Mutating a minibinder against a SAM-dependent methyltransferase

The target is a class I SAM-dependent methyltransferase from Actinomycetes.

Target sequence: MGDHRSVEDLHAPPALNHPPASFELIMLFAVLTCVPSDTAQRELTAELHRLLAPGGVLYVSDLMLQTDDHHKDRYHRSPAGTPYGVFTTTDGAVCRHHDREHLRGLLADFDLTAERRLEVPTMNGSRATAVQLLAHRR

Starting binder sequence: RRLLDRVVTYRVRPPGGPPDYYQTIVLLRVTEELRERLAPALMSIDEEGRVVFELGDSRVEVTYDEDKRLTIRIDGRVLTFRNPYID

Predicted starting complex, target first:
């Protein structure tokens, strides 16, 4: 049995065509930034929890809410009824940055075993604060 | 020596963004041989932000490089994905 690799686009709601407990490691690289809805984020994490084997690891890296006035101004411009941290890029993408309590609440069904903040380069050539999380499925 | 049974990737796009704006979910299934030797307590994030896993006598490293690419390294075998942070 050799390696098998595939690439697909994620659709909402995420109903990935794999049996439960199919994977030992799942990695989200800046994915939650691309899923601004609270409901969509919860549906995604529930699906990933289903797919992860017991004792398996979920890795999350994503951007935190930034504290400078430029970013705060962008967050305050969000449409009414959207969570704080949602913003629209100049290219029209609706994105979201998160605080620590949001991320911990989103991963409440996991055992969070590591958390680290770091500075990362962003797509637009800036630097921003990101977090890395390791979460074990019970 | 075979470590992975399957590598599955999903592209996630923010609403309203250009088609090339996507981020990556990576799902890994290890071989049955390796699964019998898994030691979950060996997973960590090091001081440089690399995610490091010890899988039997093998090592998995996950990094984000200066070219805004996600790199997964498994005993010298390299998987590279495009994964820029959006601000």
């Amino acid at each position: 049995m050799g390696d098998h690799r595939s690439v697909e686009d994620l659709h909402a709601p995420p109903a990935l065509n794999h049996p439960p407990a199919s994977f030992e490691l799942i990695m989200l690289f800046a994915v939650l930034t691309c899923v601004p809805s609270d409901t969509a984020q919860r549906e995604l994490t529930a699906e990933l929890h289903r797919l992860l084997a017991p004792g398996g690891v979920l890795y999350v890296s994503d951007l935190m809410l930034q504290t400078d006035d430029h970013h705060k101004d962008r967050y305050h411009r969000s449409p009414a009824g959207t969570p704080y941290g949602v913003f629209t890029t100049t290219d029209g993408a609706v994105c979201r940055h998160h605080d620590r309590e949001h991320l911990r609440g989103l991963l409440a069904d996991f055992d969070l075993t590591a958390e680290r903040r770091l500075e990362v380069p962003t797509m637009n050539g800036s630097r921003a604060t990101a977090v890395q999380l390791l979460a074990h499925r019970r | 020596r075979r470590l992975l049974d399957r590598v599955v990737t999903y592209r996630v796009r923010p609403p309203g963004g250009p088609p090339d704006y996507y981020q990556t979910i990576v799902l890994l299934r290890v071989t049955e041989e390796l699964r019998e030797r898994l030691a979950p307590a060996l997973m960590s994030i090091d001081e440089e932000g690399r995610v490091v896993f010890e899988l039997g006598d093998s090592r998995v490293e996950v990094t984000y490089d200066e070219d805004k690419r996600l790199t997964i390294r498994i005993d010298g075998r390299v998987l590279t994905f495009r994964n820029p942070y959006i601000d």

All structures and binding changes here come from a computer model assessing predicted interfaces, not from measurement.

What does T9N+Y10H do to the starting design, our first baseline? On the binder's first strand, T9 makes backbone hydrogen bonds with target S6 and E8, while Y10 lies against target E8, L10 and L16 and hydrogen-bonds to H18.

Prediction: Computed binding holds level, so the baseline stays. N9 only grazes the target strand, but H10 keeps the tyrosine's partners, probably because it also offers a flat ring with a polar edge.

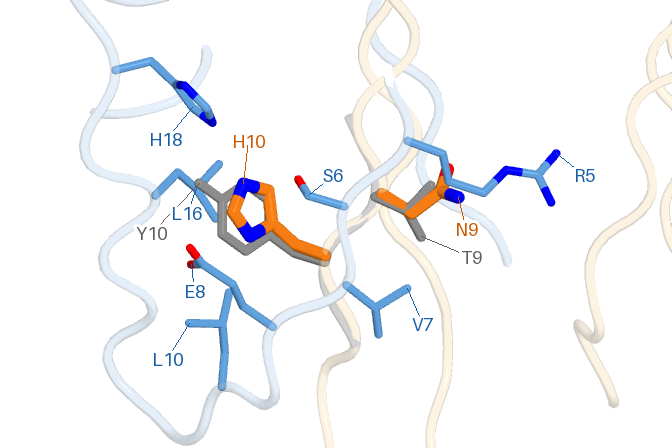
T9N+Y10H beside target S6, E8, L10 and H18, with old side chains gray, new ones orange and target residues blue. The close-ups each come from a single predicted structure, whose polar contacts are dashed; the text follows the consensus of the predictions, so the two can differ.

How about R2H+G49H, both in binder loops? R2 rests on target G2, and the backbone of G49 hydrogen-bonds to target Q132.

Prediction: The pair is predicted to be harmless, but is not kept. H2 finds no lasting partner, while H49 trades the Q132 bond for one to target R116 and touches L118. Gains and losses may cancel.

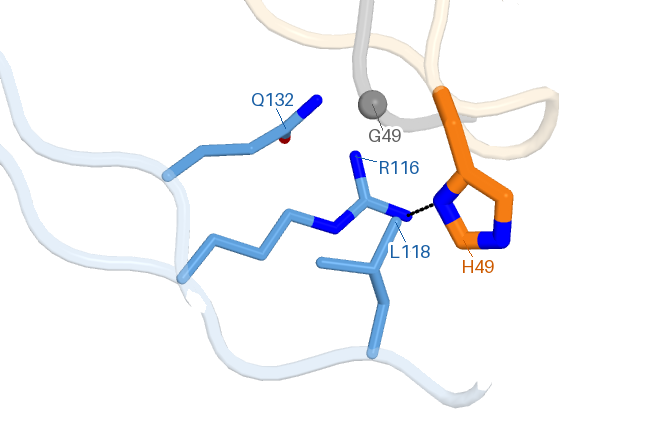
G49H with target R116, L118 and Q132.

What happens with I72A+I86V? Binder I72, on the fifth strand, touches target M27. I86, in the tail, contacts target C95 and M123 and makes a backbone hydrogen bond to H97.

Prediction: Computed binding hardly moves. A72 loses M27, and V86 settles against target L63, H71, H97 and T122. Binder F81 also reaches target F29, which may help offset the smaller side chains.

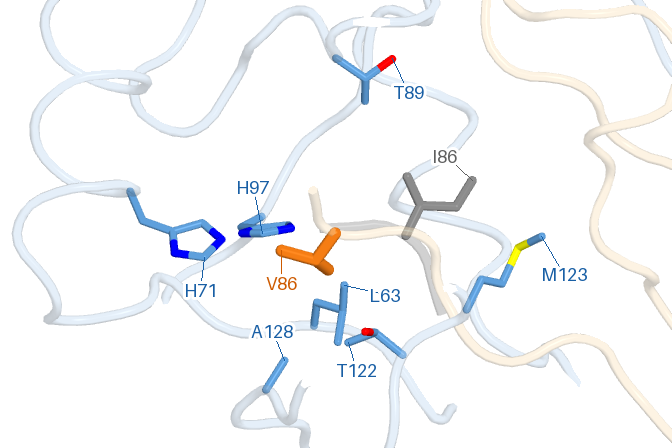
I86V among target L63, H71, H97, T122 and M123.

Where does G16H+V26W lead? Binder G16 sits in a loop skimming target D91 to A93. V26, on the second strand, meets target M27 through both backbone and side chain.

Prediction: The score is essentially unchanged. H16 stays peripheral, while W26 keeps M27 and extends to target F29. There seems to be room for a large ring, though some backbone bonds along the binder's first strand drop out.

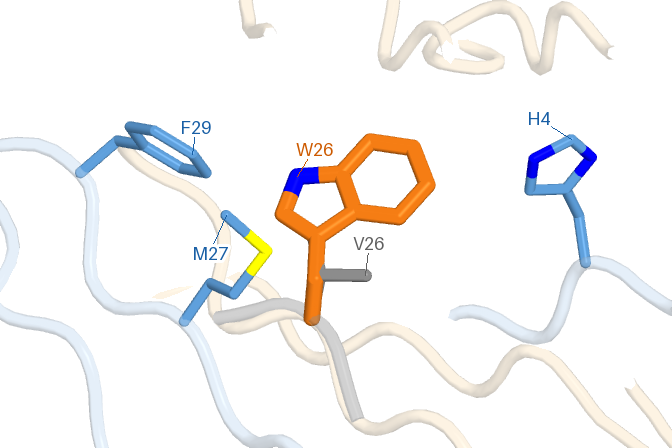
V26W near target M27 and F29.

What about D87Y at the binder's C-terminus? D87 hydrogen-bonds to target T122 and N124, and through its backbone to R74.

Prediction: The mutation is predicted to be neutral. Y87 gives up those bonds and merely brushes the surface. Hydrogen bonds at an exposed chain end compete with water, so they may be worth little.

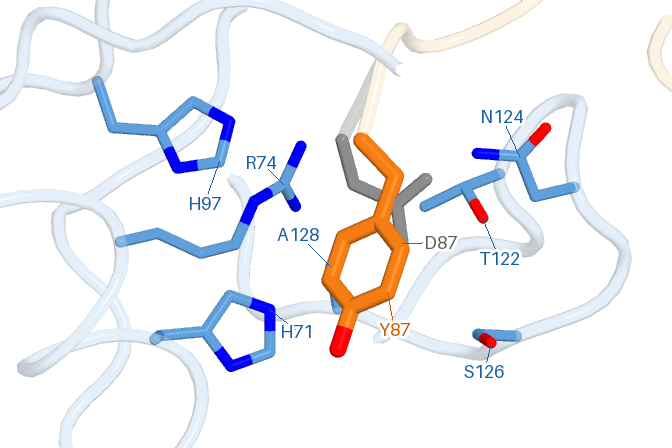
D87Y with target R74, H97, T122 and N124.

And R2Y, near the other end? Binder R2 touches only target G2.

Prediction: Computed binding stays where it is. Y2 leans on target M1 instead. Both chain ends are probably mobile here, which would fit the tolerance for histidine earlier and tyrosine now.

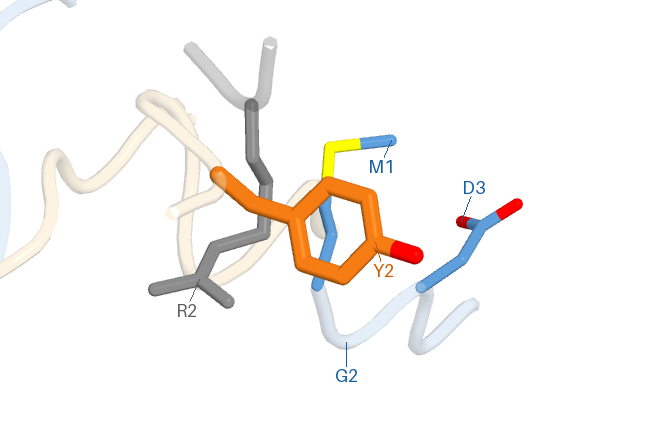
R2Y beside target M1, G2 and D3.

How does L28H fare on the binder's second strand? L28 pairs its backbone with target E24 and L25, and lays its side chain against L25 and M27.

Prediction: It is neither superior nor inferior by the score. H28 preserves the backbone pairing and swaps the greasy contacts for a hydrogen bond to target E24, perhaps an even trade.

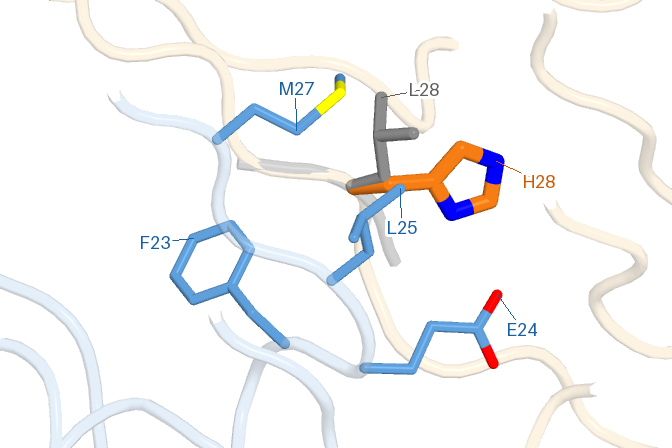
L28H with target E24, L25 and M27.

What does D87T bring? The baseline still has binder D87, with its hydrogen bonds to target R74, T122 and N124.

Prediction: This too is predicted to be harmless, and the starting design remains the baseline. T87 rests against target H97 and T122 without those bonds. Together with D87Y, this suggests the terminal acid is dispensable.

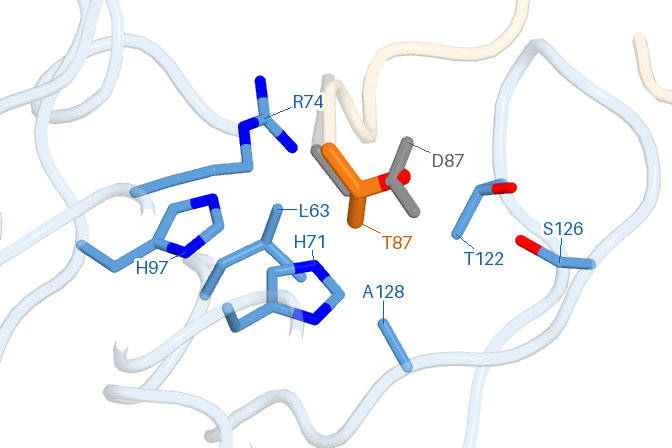
D87T near target R74, H97 and T122.

What comes of T9I? Binder T9 touches target V7 and pairs with the backbone of S6 and E8.

Prediction: Computed binding goes up, and T9I joins the baseline. I9 keeps the S6 bond but gains no partner, so its own contacts do not explain the result. Elsewhere, binder Y22 picks up target D9, and binder D46 bonds to target R116. Isoleucine may suit this spot by favoring a strand as threonine does, while being less polar.

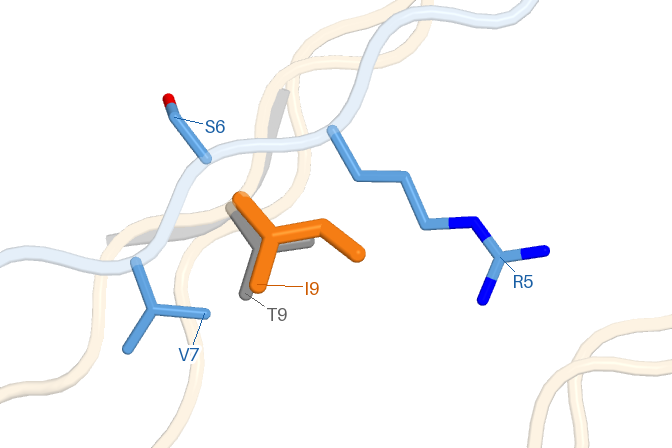
T9I alongside target R5, S6 and V7.

How does the new baseline take F53D+K68R? Binder F53, on the third strand, contacts target L25, and K68, on the fifth, contacts target M123.

Prediction: Computed binding is about the same, so neither is adopted. D53 has no stable contact, and R68 only skims target T122 and M123. Both original contacts may be minor ones.

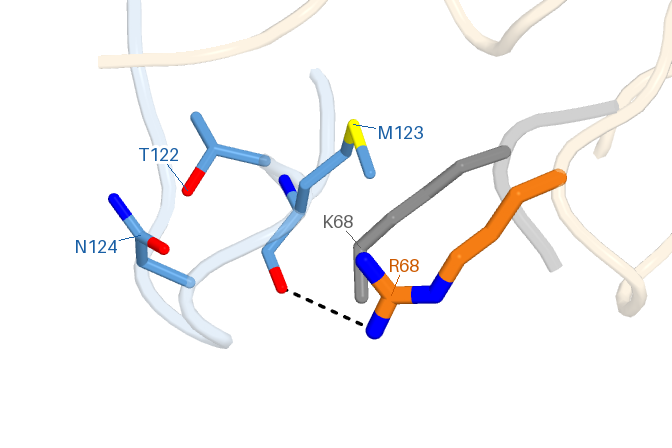
K68R near target T122, M123 and N124.

What is the effect of M43L in the binder's helix? M43 reaches across a largely hydrophobic patch of target L25, V57, Y59 and L134.

Prediction: The swap is predicted to leave binding much as it is. The shorter, branched L43 keeps only L134. New contacts elsewhere, such as binder R13 with target H11, might compensate.

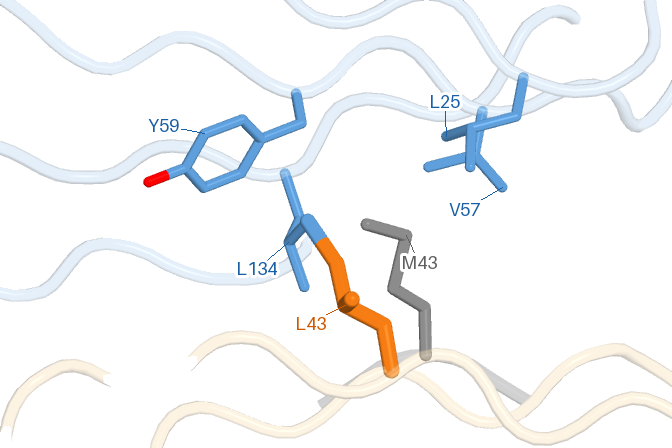
M43L with target L25, V57, Y59 and L134.

What about D46E, further along the helix? Binder D46 makes a backbone hydrogen bond to target R116.

Prediction: The score shows no real difference, and D46 stays. E46 makes the same bond, as one might expect when the contact runs through the main chain.

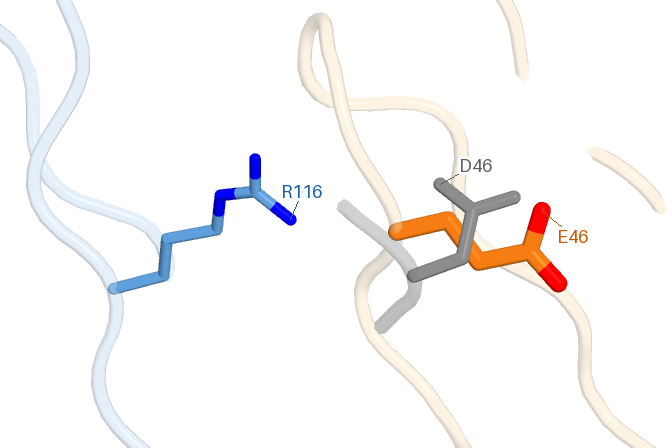
D46E beside target R116.

And E32P+D46E? Binder E32 lies near the start of the helix with no regular target partner, while D46 has its backbone bond to target R116.

Prediction: The pair is predicted to strengthen binding greatly, and both mutations enter the baseline. P32 also stays off the target, but E46 now lies against target L118, and binder I25 reaches target L44. Since D46E alone changed little, the proline appears to matter, by itself or together with E46. Proline fits well in a helix's first turn, and its rigidity may help position the helix on the target.

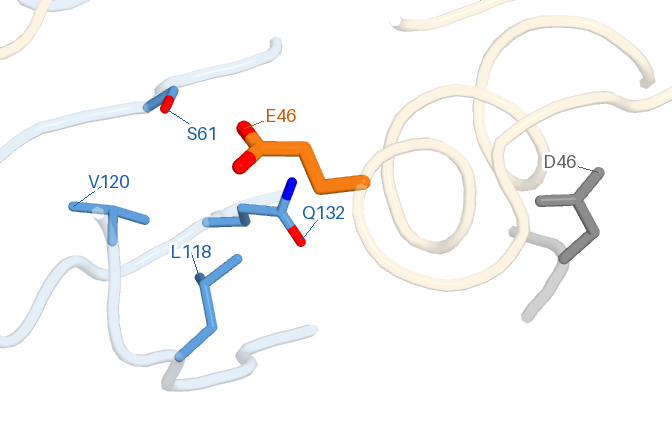
D46E near target L118, V120 and Q132, with the old binder overlaid on the new pose.

What does L28V do in this setting? Binder L28 still pairs with the backbone of target E24 and L25, and touches L25 and M27.

Prediction: It is predicted to be harmless, and the baseline keeps leucine. V28 retains all those contacts, so a smaller hydrophobic residue that favors strands seems sufficient.

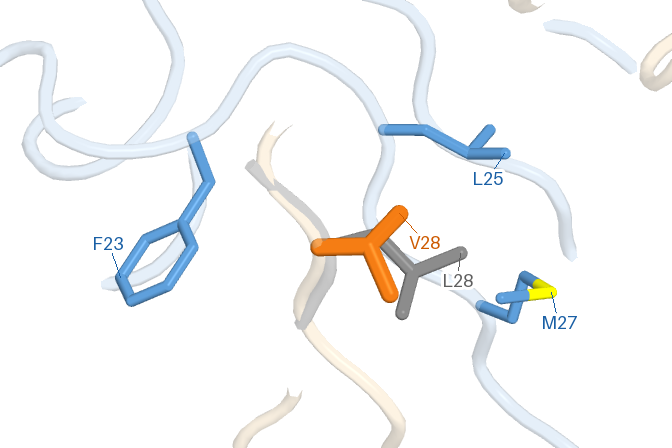
L28V with target F23, L25 and M27.

How about E47G? Binder E47 sits at the far end of the helix, in only glancing contact with target R116.

Prediction: Computed binding goes down sharply, and the mutation is dropped. G47 has no lasting target contact, but losing so light a touch hardly explains the fall. More likely, flexible glycine loosens the helix end and unsettles how the binder sits.

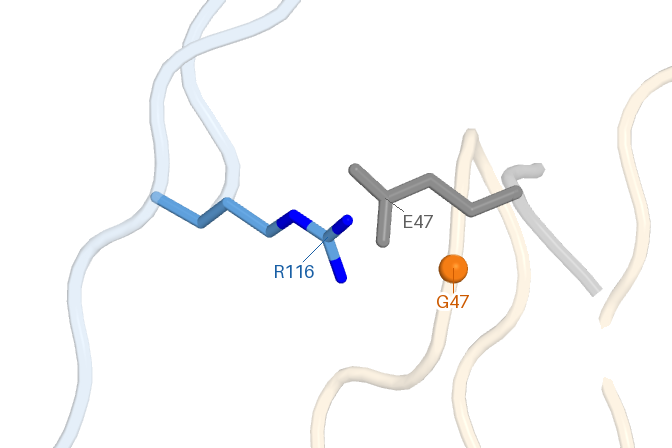
E47G near target R116.

What happens with L28K? The side chain of binder L28 covers target L25 and M27, next to its backbone bonds with E24 and L25.

Prediction: The mutation is predicted to weaken binding, so L28 stays. K28 keeps the backbone bonds but loses the side-chain contacts, and binder V7 no longer pairs with target H4 and S6. Histidine also lost the hydrophobic contacts, without penalty on the starting design, but it gained a hydrogen bond. Lysine gains none and may put a charge beside a nonpolar patch.

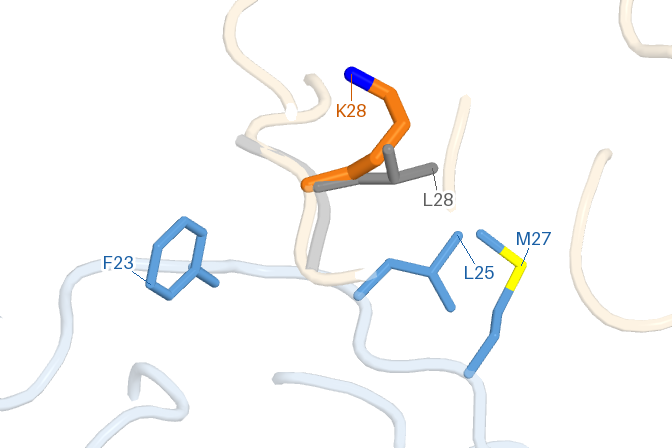
L28K with target F23, L25 and M27.

Where does I25V+E47I land? Binder I25, on the second strand, nestles against target L28, V31 and L44, while E47 just brushes target R116.

Prediction: It ties with the baseline by the score and is set aside. V25 loses L44, and I47 rests against R116. The two effects could mask each other, but position 47 apparently does not need its acid, which fits a backbone explanation for E47G.

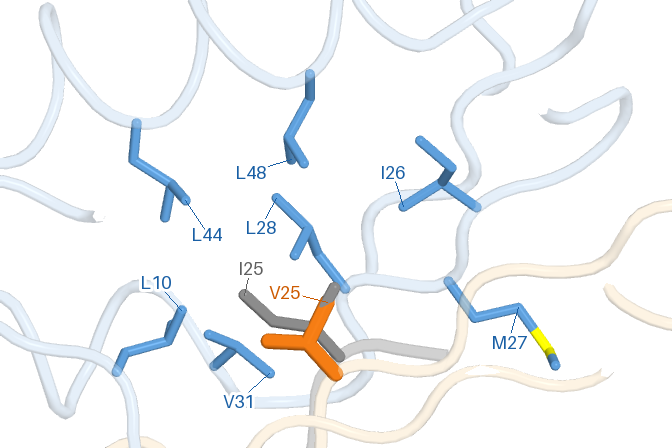
I25V among target L28, V31 and L44.

What does L38M+R77V change? Binder L38, in the helix, touches target L25, and R77, on the sixth strand, forms a salt bridge with target D3.

Prediction: Computed binding is little changed, and the baseline stands. M38 keeps the L25 contact, while V77 scarcely reaches D3. A salt bridge to the target's probably flexible N-terminus may contribute little.

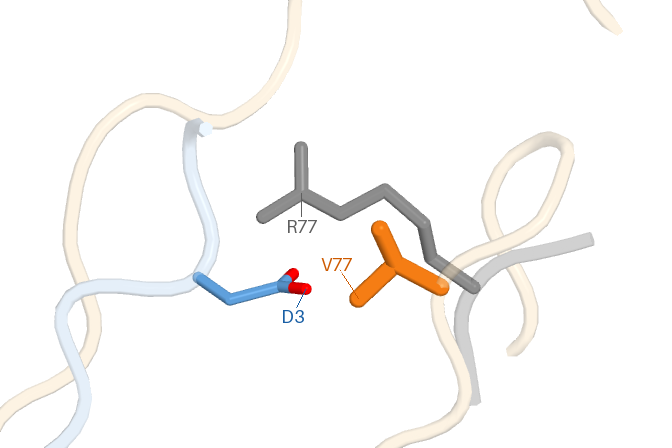
R77V beside target D3.

The best design overall carries T9I+E32P+D46E. It is far superior to the start by the score, and its interface is predicted with confidence.

Final binder sequence: RRLLDRVVIYRVRPPGGPPDYYQTIVLLRVTPELRERLAPALMSIEEEGRVVFELGDSRVEVTYDEDKRLTIRIDGRVLTFRNPYID

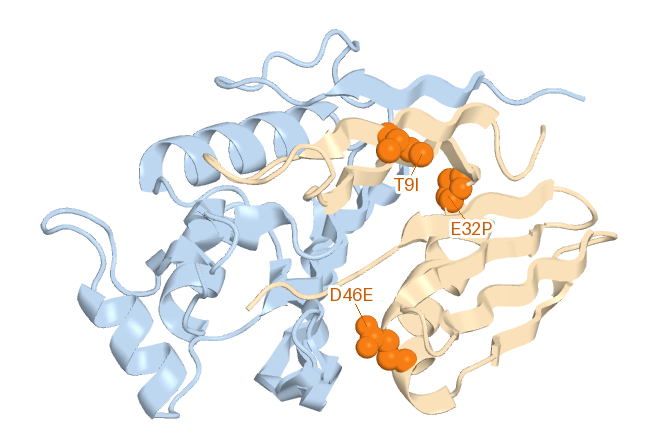
The whole final complex, with the target pale blue, the binder pale orange and the side chains of T9I+E32P+D46E as orange spheres.

So what does this target want? The predictions favor a binder that pairs backbone to backbone along two stretches: binder residues 7 to 11 with target H4 to L10, and binder residues 24 to 30 with target E24 to F29. Strand-friendly, mostly hydrophobic side chains suit these stretches, with isoleucine at binder position 9, isoleucine or valine at 25, and leucine or valine at 28. A ring at binder position 10, tyrosine or histidine, can cover target L10 and L16 while bonding to H18.

In the final model, the binder's helix lays L38, A39, L42 and M43 on target L25, M27, Y59 and L134, and the predictions favor P32 and E46 together in that helix. Binder P14 and P15 sit by target C34, P36 and V94, and binder Y85 lies among target L63, V120 and T122 while bonding to S61. These prolines and this tyrosine are never mutated, so their importance is inferred from contacts alone.

The predictions argue against glycine at binder position 47 and lysine at 28, while the terminal positions 2 and 87 are permissive. Extra contacts do not reliably raise computed binding here, and residues that hardly meet the target can matter greatly, probably by holding the binder in shape.